Biochemist: The target is the large ribosomal subunit protein bL21 from Bacteria, and the binder is a nanobody, with both chains numbered sequentially as shown.
Target sequence: MAYAVFKTGGKQYRVQAGDTIDVEKLSADVDSEVSFDEVLLVNDGSSTKVGAPVVDGATVKAKVVDQFRGKKVIAFKFKRRQGYHKTKGSRRHMTKLEITSIG
Starting nanobody sequence: QVQLQESGGGLVQAGDSLRLSCAASGRTSSIFYMGWFRQAPGKEREFVAGINWDDGRPHYADFVKGRFTISRDNVKNTVYLQMNSLKPEDTAVYYCAALADEEDSGGGVAAWYWGQGTQVTVSS

Predicted structure:
């Protein structure tokens, strides 16, 4: 079963063609294609190429499916005055990708 | 979330053999690839050998040329590197490494985990 591991937005993703993943926001329009060159490992179903640090010539291509805001990330902040608590939530800007090819 | 512990390094003569071991603990069910890298002084870390955890198929760097054999015990989540016909150029710190899916299966996020390394020194 073929898969690749690539890096974007400070995280690494194991993907197969047809997978849908959510990554840190990319500046691309919905329905456009993006490609990723920081490919750390490619398993083609019979052999594995491992990067040092990246696999030369390998890419992961994806279609942008959606631009959205992800799950709320809550940061607790306490004011020094007694009896006051303020909870701030923020939502990360995310891009949903459909993986179209690996390798 | 995954811890790796290497053992088996040491000082040997050219032509000798060593067997390295690396045991994984923690969230070992998330591991999908495991293997060995090495780094000699003043050089970049380089891949040596690895095993795809799905099918147990090994892969070797070209410089190995049949001298090293990687194997595993998938019940114990342990990989072994049998190093035969050692040469002085094999002198390096050998690092165990594993790729594992992050806490939630699916969604795709993965990470490399690294051991502390074990020194192999081959004297002529």
């Amino acid at each position: 079963m073929a898969y690749a591991v690539f890096k974007t937005g400070g995280k690494q993703y194991r993907v197969q063609a047809g997978d849908t993943i959510d990554v840190e926001k990319l500046s691309a329009d919905v329905d456009s294609e993006v490609s990723f060159d920081e490919v750390l490992l490619v398993n083609d179903g019979s052999s594995t190429k491992v990067g040092a640090p990246v696999v030369d010539g390998a890419t992961v291509k994806a279609k942008v499916v959606d631009q959205f805001r992800g799950k709320k990330v809550i940061a607790f902040k306490f004011k020094r005055r007694q009896g006051y608590h303020k909870t701030k939530g923020s939502r990360r800007h995310m891009t949903k990708l459909e993986i179209t090819s690996i390798g | 979330q995954v811890q790796l512990q290497e053992s088996g390094g040491g000082l040997v003569q050219a032509g000798d053999s060593l067997r390295l071991s690396c045991a994984a603990s923690g969230r070992t069910s998330s591991i999908f690839y495991m293997g060995w890298f090495r780094q000699a002084p003043g050089k970049e870390r380089e891949f040596v050998a690895g095993i795809n955890w799905d099918d147990g198929r090994p892969h070797y760097a070209d410089f190995v040329k049949g001298r090293f054999t990687i194997s595993r015990d998938n019940v114990k989540n342990t990989v072994y590197l049998q190093m035969n016909s050692l040469k002085p150029e094999d002198t390096a710190v050998y690092y165990c490494a594993a790729l594992a899916d992050e806490e939630d299966s699916g969604g795709g996020v993965a990470a490399w985990y690294w051991g502390q390394g074990t020194q192999v020194t081959v004297s002529s």
All the structures and binding effects here come from computer modelling, and none has been measured.

Biochemist: Does the candidate with glycine in place of Tyr33 retain less affinity for the target than the parent sequence?

Structural biologist: Yes, far less is predicted. Tyr33 sits in CDR1 and packs against the target's Leu41, Thr48 and Val50. Glycine has no side chain to fill that space, which probably explains the drop. The model settles on no reliable placement for the variant, so its new contacts are unknown. The parent sequence stays as it was.

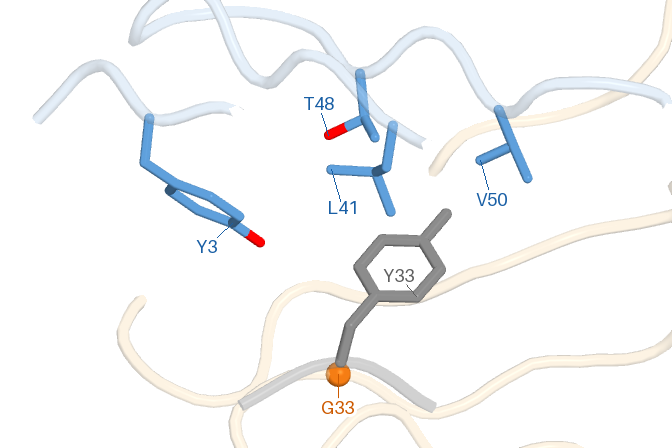
Glycine in place of Tyr33, laid onto the earlier design's pose, with the old side chain in gray, the new residue in orange and target residues Tyr3, Leu41, Thr48 and Val50 in blue. Each close-up shows one of several predicted models, with close polar atoms joined by dashes; some don't hold up in repeat predictions, and the text doesn't count them.

Biochemist: We would like to know whether glutamate in place of Phe32 should be considered a downgrade from the parent sequence.

Structural biologist: Yes, a large downgrade by prediction. Phe32, also in CDR1, packs on the target's Tyr3, Val5 and Arg14. Glutamate swaps a greasy aromatic ring for a charged chain, a likely poor match for Tyr3 and Val5, even with Arg14 nearby. Again the modelled pose is unreliable. The parent sequence is unchanged.

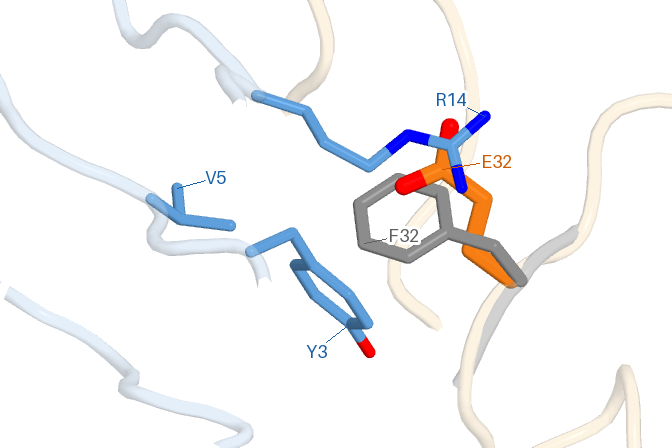
Glutamate in place of Phe32, laid onto the earlier design's pose, with target residues Tyr3, Val5 and Arg14.

Biochemist: Is the interaction with the target likely to be reinforced by two CDR2 replacements together, asparagine in place of Asp54 and aspartate in place of His59?

Structural biologist: Yes, strongly reinforced, according to the model. His59 packs on the target's Thr48 and hydrogen-bonds to its backbone. Asp59 keeps both contacts and adds a hydrogen bond to the Thr48 side chain. Residue 54 has no steady target contact before or after. The gain may come from the smaller, charged side chain at 59, but this pair cannot separate the two effects. Both replacements carry forward into a new parent sequence.

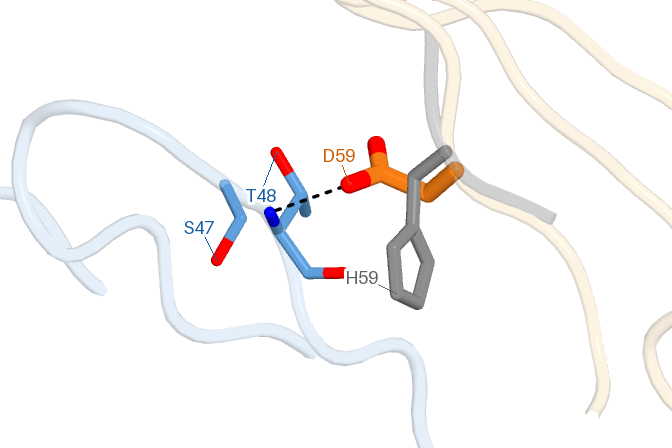
Aspartate in place of His59, with target residues Ser47 and Thr48.

Biochemist: Up, down, or flat: binding after tyrosine in place of Asp101?

Structural biologist: Down, by a plain margin, in the predictions. Asp101 in CDR3 forms a salt bridge with the target's Arg14. Tyr101 still hydrogen-bonds to Arg14 and packs on it, but it has no negative charge to pair with the arginine, which is the likely cost. Elsewhere, the binder's Arg57 loses its hydrogen bond to the backbone of target Ser46. The parent sequence keeps Asp101.

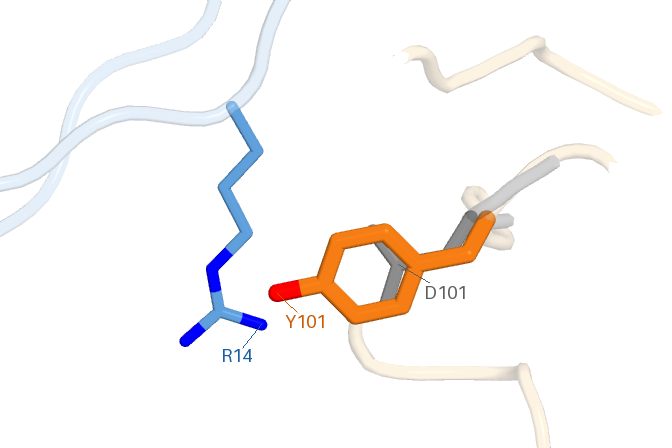
Tyrosine in place of Asp101, with target residue Arg14.

Biochemist: Does the candidate with leucine in place of Tyr33 and threonine in place of Arg57 retain less affinity than the parent sequence?

Structural biologist: Yes, much less is expected. Leu33 still packs on target Leu41 but no longer on Thr48 or Val50. In CDR2, Thr57 gives up Arg57's packing on Ser46 and the hydrogen bond to that residue's backbone, touching Ser47 instead. Asp59 also loses its hydrogen bonds to Thr48. Leucine is greasy but lacks a broad aromatic ring, which may matter, though the two replacements cannot be judged apart. Neither is kept.

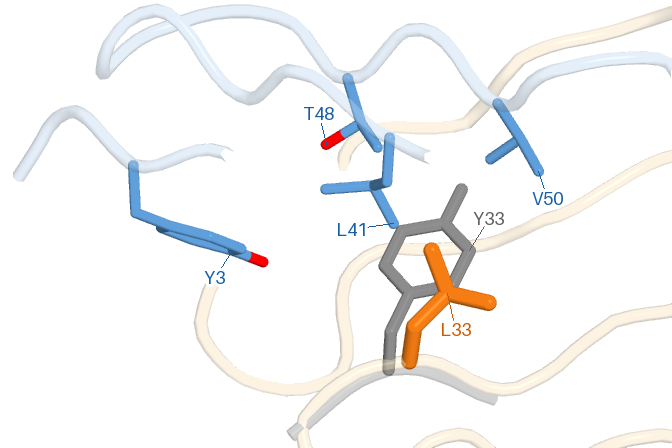
Leucine in place of Tyr33, with target residues Tyr3, Leu41, Thr48 and Val50.

Biochemist: Should phenylalanine in place of Tyr33, combined with valine in place of Ala110, be considered a downgrade?

Structural biologist: No, a plain upgrade by prediction. Phe33 keeps the packing on target Leu41, Thr48 and Val50, so the tyrosine's hydroxyl seems dispensable. In CDR3, Val110 keeps the backbone-to-backbone hydrogen bond with Gln12 and adds packing on Gln12 and Arg14. Extra greasy surface at 110 may help, but the pair shares the credit. Both replacements enter the parent sequence.

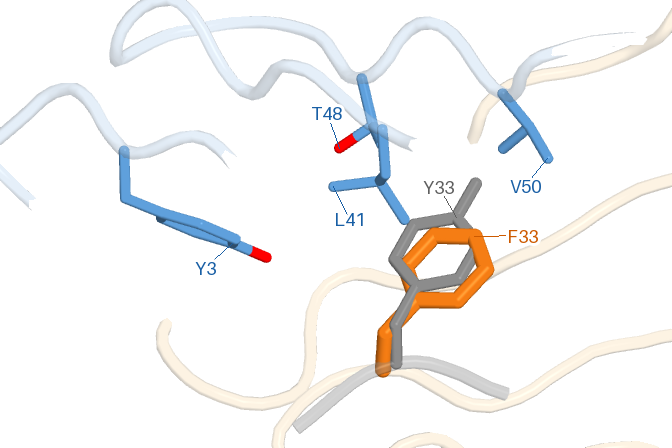
Phenylalanine in place of Tyr33, with target residues Tyr3, Leu41, Thr48 and Val50.

Biochemist: Is the interaction likely to be reinforced by histidine in place of Asp59 together with tyrosine in place of Gly108?

Structural biologist: No, likely undermined, by a plain margin. His59 keeps the Ser47 and Thr48 contacts and even adds a hydrogen bond to Thr48. Tyr108 in CDR3 keeps the backbone pairing with target Arg14 and gains packing on Asp19 and Ile21. Against that, Arg57 stops packing on Ser46 and Trp112 loses a hydrogen bond to Gln12. The contacts do not clearly explain the result or show which replacement is responsible. The parent sequence stands.

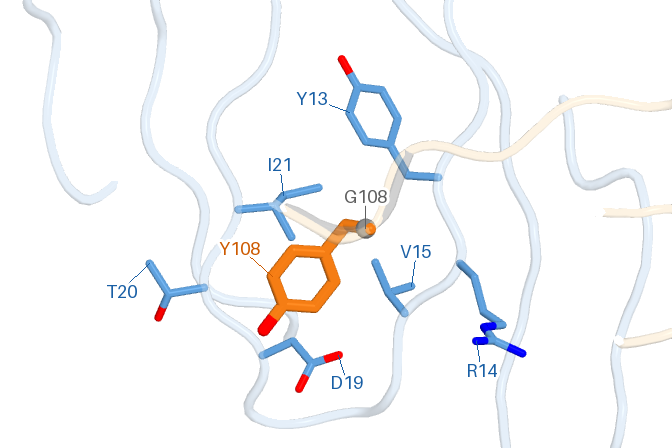
Tyrosine in place of Gly108, with target residues Tyr13, Arg14, Val15, Asp19, Thr20 and Ile21.

Biochemist: Up, down, or flat: binding after tryptophan in place of Leu99 and tyrosine in place of Gly108?

Structural biologist: Far down, the model suggests. Leu99 in CDR3 makes only slight contact with target Val5 and Leu41. Trp99 packs on Val5, Leu40 and Leu41 and hydrogen-bonds to Gln12, while Tyr108 again reaches Asp19 and Ile21. Arg57 loses its packing on Ser46. More contacts do not bring better predicted binding here; tryptophan's bulk may strain the fit, but two changes are in play. Neither is adopted.

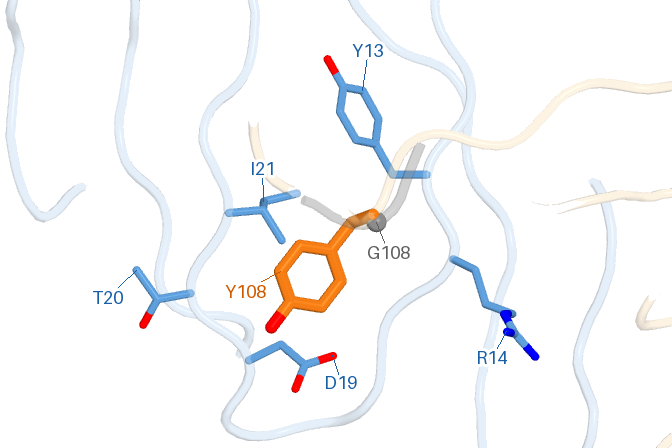
Tyrosine in place of Gly108, with target residues Tyr13, Arg14, Asp19, Thr20 and Ile21.

Biochemist: Does the candidate with methionine in place of Asp59 and alanine in place of Leu99 retain less affinity?

Structural biologist: Yes, far less, as predicted. Met59 packs on target Thr48 and Val50 but cannot replace Asp59's hydrogen bond to the Thr48 backbone. Ala99 has no steady target contact, and Phe33 no longer packs on Thr48. Losing a polar group at 59 is a plausible cause, but the smaller residue at 99 could contribute too. The parent sequence remains.

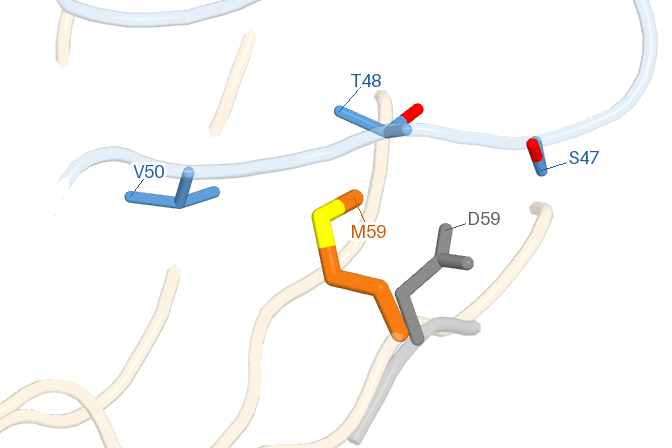
Methionine in place of Asp59, with target residues Ser47, Thr48 and Val50.

Biochemist: Should serine in place of Gly107, paired with phenylalanine in place of Val110, be considered a downgrade?

Structural biologist: Yes, a large one by prediction. Gly107 only grazes target Tyr13 and Ile21, whereas Val110 packs on Gln12 and Arg14 and pairs with Gln12 through the backbone. The variant has no trustworthy modelled pose, so nothing can be said of its contacts. Phenylalanine may be too large for the space valine fills, but the serine is not cleared either. Both are dropped.

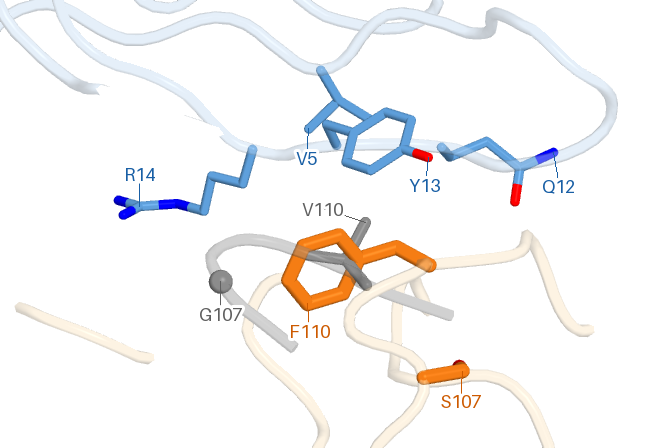
Phenylalanine in place of Val110 and serine in place of Gly107, with target residues Val5, Gln12, Tyr13 and Arg14.

Biochemist: Is the interaction likely to be reinforced by histidine in place of Asp59 alone?

Structural biologist: No, it is likely to be badly undermined. His59 retains the packing on target Ser47 and Thr48 and the hydrogen bond to the Thr48 backbone, and gains another to Thr48. Only Arg57's packing on Ser46 disappears. That hardly accounts for so large a predicted loss; histidine's bulkier ring may simply suit this spot less well. Asp59 stays in the parent sequence.

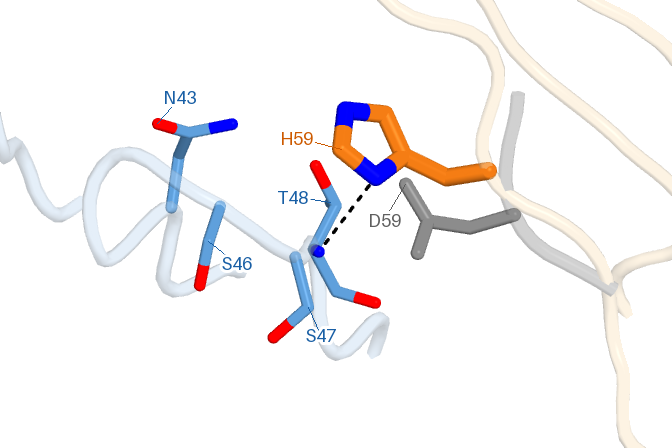
Histidine in place of Asp59, with target residues Asn43, Ser46, Ser47 and Thr48.

Biochemist: Up, down, or flat: binding after tyrosine in place of Gly108 and aspartate in place of Trp112?

Structural biologist: Down by a wide margin, in the model. Tyr108 loses the backbone pairing with target Arg14 and only brushes Tyr13. Asp112 keeps a hydrogen bond to Gln12 but not tryptophan's large aromatic surface, a possible reason for the loss. New contacts, including a salt bridge from the binder's Asp104 to target Lys11, do not compensate. The parent sequence is retained.

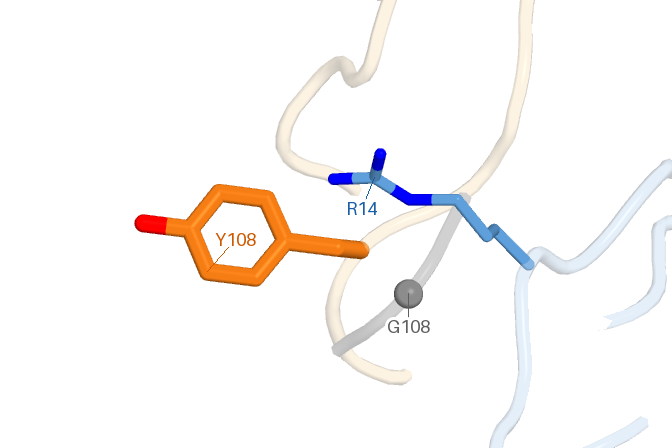
Tyrosine in place of Gly108, with target residue Arg14.

Biochemist: Does the candidate with aspartate in place of Asn52 and tyrosine in place of Gly108 retain less affinity?

Structural biologist: Yes, far less is predicted. Asn52 in CDR2 lies lightly against target Tyr3, Asn43 and Thr48; Asp52 hydrogen-bonds to Tyr3 and Asn43. Yet Asp59 loses its bond to the Thr48 backbone, and residue 108 loses its pairing with Arg14. Placing a second negative charge near Asp59 may be unfavorable, though the pair leaves that open. Neither replacement is kept.

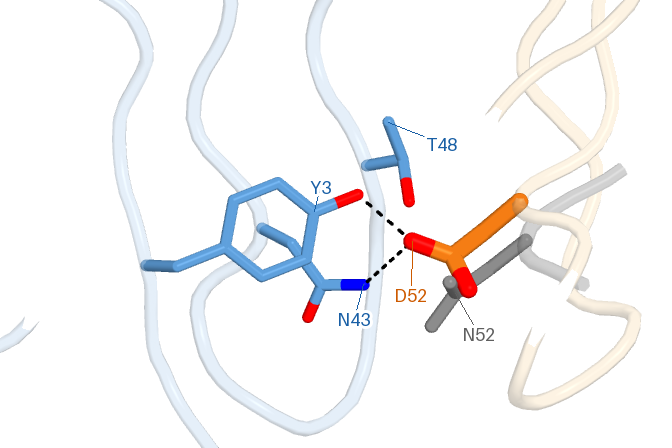
Aspartate in place of Asn52, with target residues Tyr3, Asn43 and Thr48.

Biochemist: Should tryptophan in place of Leu99, on its own, be considered a downgrade?

Structural biologist: Yes, a large downgrade by prediction. Trp99 packs on target Val5, Gln12, Leu40 and Leu41 and hydrogen-bonds to Gln12. Meanwhile, Val110 stops packing on Arg14 and Trp112 loses its hydrogen bond to Gln12. The big ring probably crowds its neighbors, so its own contacts come at their expense. Tryptophan at 99 is thus enough by itself to spoil the prediction. Leu99 stays.

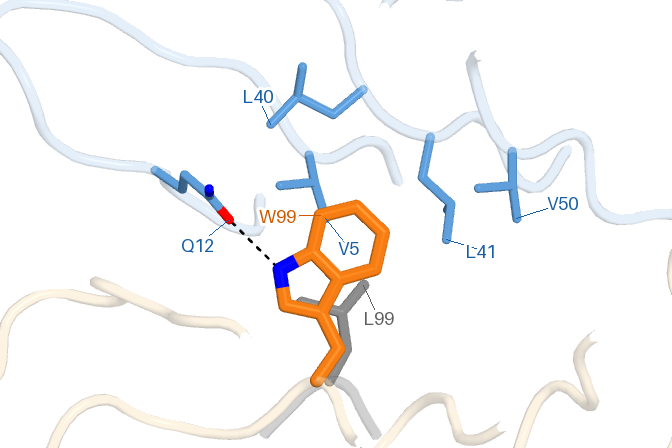
Tryptophan in place of Leu99, with target residues Val5, Gln12, Leu40, Leu41 and Val50.

Biochemist: Is the interaction likely to be reinforced by tyrosine in place of Gly108 alone?

Structural biologist: No, likely left about as it is. Tyr108 keeps the backbone pairing with target Arg14 and packs on Asp19 and Ile21, while Val110 gains contact with Val5. Trp112 loses its hydrogen bond to Gln12. These gains and losses may roughly cancel. Since this replacement alone is nearly neutral, the partners it had in earlier candidates look more suspect. The parent sequence keeps Gly108.

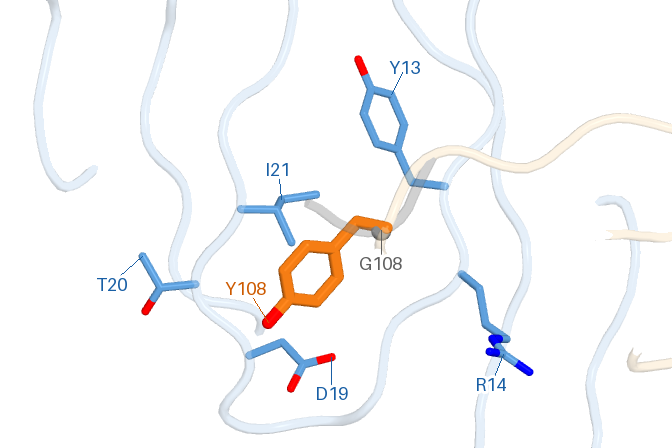
Tyrosine in place of Gly108, with target residues Tyr13, Arg14, Asp19, Thr20 and Ile21.

Biochemist: Up, down, or flat: binding after histidine in place of Asp59 and aspartate in place of Trp112?

Structural biologist: Far down, by prediction. His59 keeps its contacts with target Ser47 and Thr48, and Asp112 keeps a hydrogen bond to Gln12. Phe33 loses its packing on Thr48, while Val110 gains Tyr13. Histidine at 59 already gives a large predicted loss alone, so this result says little about Asp112. The parent sequence holds.

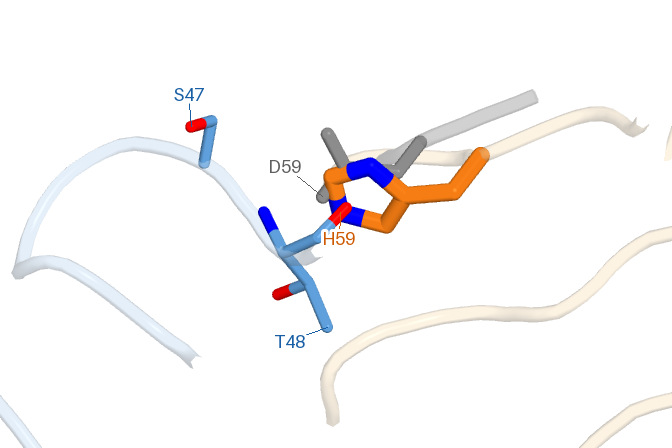
Histidine in place of Asp59, with target residues Ser47 and Thr48.

Biochemist: Does the candidate with asparagine in place of both Asp59 and Gly107 retain less affinity?

Structural biologist: No, about the same is predicted. Asn59 keeps the hydrogen bond to the target's Thr48 backbone and the packing on Thr48, but loses Ser47. Asn107 packs on Ile21 and Asp22 and hydrogen-bonds to the Asp22 backbone. Asparagine resembles aspartate in size and polarity, so a negative charge at 59 may not be essential, unless Asn107 is masking a loss. Neither replacement is carried forward.

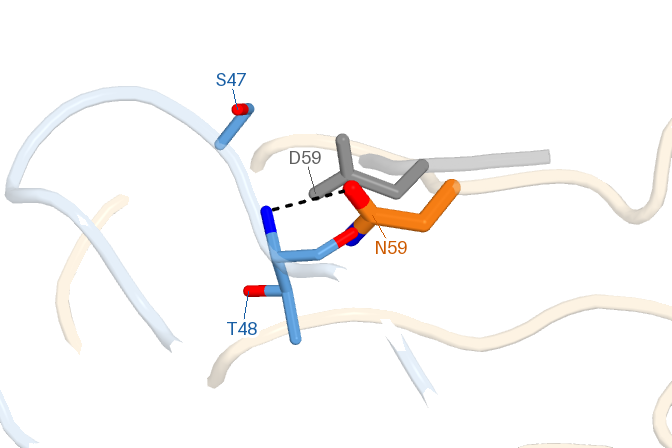
Asparagine in place of Asp59, with target residues Ser47 and Thr48.

Biochemist: Should proline in place of Gly107 be considered a downgrade?

Structural biologist: No, a plain upgrade in the predictions. Pro107 makes only light contact with target Tyr13, Thr20, Ile21 and Asp22, while Val110 gains packing on Tyr13. Proline is stiffer than glycine and may steady this part of CDR3, though the contacts cannot prove it. Pro107 joins the parent sequence.

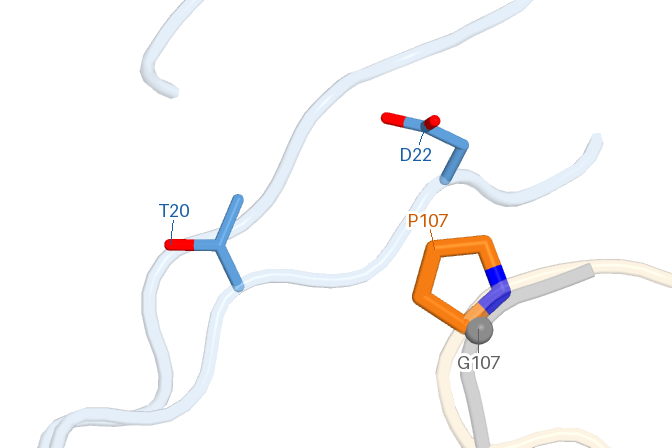
Proline in place of Gly107, with target residues Thr20 and Asp22.

Biochemist: With Pro107 present, is the interaction likely to be reinforced by histidine in place of Asp59?

Structural biologist: No, likely undermined, by a plain margin. His59 still packs on target Thr48 and hydrogen-bonds to its backbone, but loses Ser47. Trp112 loses its hydrogen bond to Gln12, while Val109 gains packing on Lys11. As before, the bulkier ring seems less suitable than the compact aspartate, though the contacts explain this only partly. Asp59 stays.

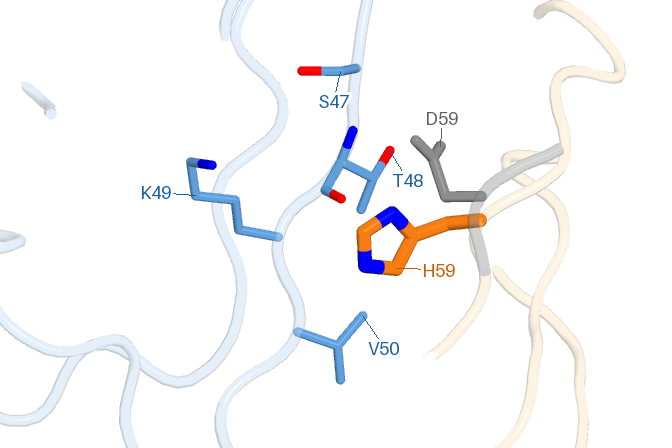
Histidine in place of Asp59, with target residues Ser47, Thr48, Lys49 and Val50.

Biochemist: Which sequence is the overall best, and how does it differ from the start?

Structural biologist: It is the parent sequence containing Pro107. It carries Phe33, Asn54, Asp59, Pro107 and Val110, and its predicted binding is far stronger than the starting nanobody's.
Best nanobody sequence: QVQLQESGGGLVQAGDSLRLSCAASGRTSSIFFMGWFRQAPGKEREFVAGINWNDGRPDYADFVKGRFTISRDNVKNTVYLQMNSLKPEDTAVYYCAALADEEDSGPGVVAWYWGQGTQVTVSS

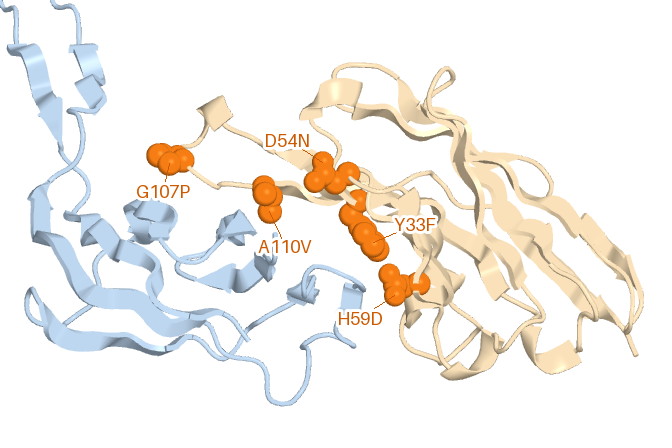
The whole final complex, with the target in pale blue, the binder in pale orange and the side chains that differ from the start shown as orange spheres.

Biochemist: What, then, does this target want from a binder?

Structural biologist: The predictions favor aromatic side chains at 32 and 33, covering the target's Tyr3, Val5, Leu41, Thr48 and Val50. Avoid glutamate at 32 and glycine at 33; leucine at 33 also looks poor, though it was tested only alongside a change at 57.

At 59, they favor a compact polar residue that hydrogen-bonds to the Thr48 backbone. Aspartate is the best supported, asparagine may serve, and histidine is worse each time it replaces aspartate. Methionine looks unsuitable too, with some doubt because residue 99 changed with it. At 101, a negative charge facing Arg14 is preferred over tyrosine.

In the rest of CDR3, keep leucine at 99 rather than tryptophan. Proline is favored at 107, while 108 tolerates glycine or tyrosine. Valine at 110 suits the surface around Gln12 and Arg14, but its benefit was never separated from that of Phe33. Keeping Trp112 is prudent, since aspartate there appears only in poor pairs.

The broader lesson is that counting contacts is not enough: a new side chain can add several and still be predicted to weaken binding.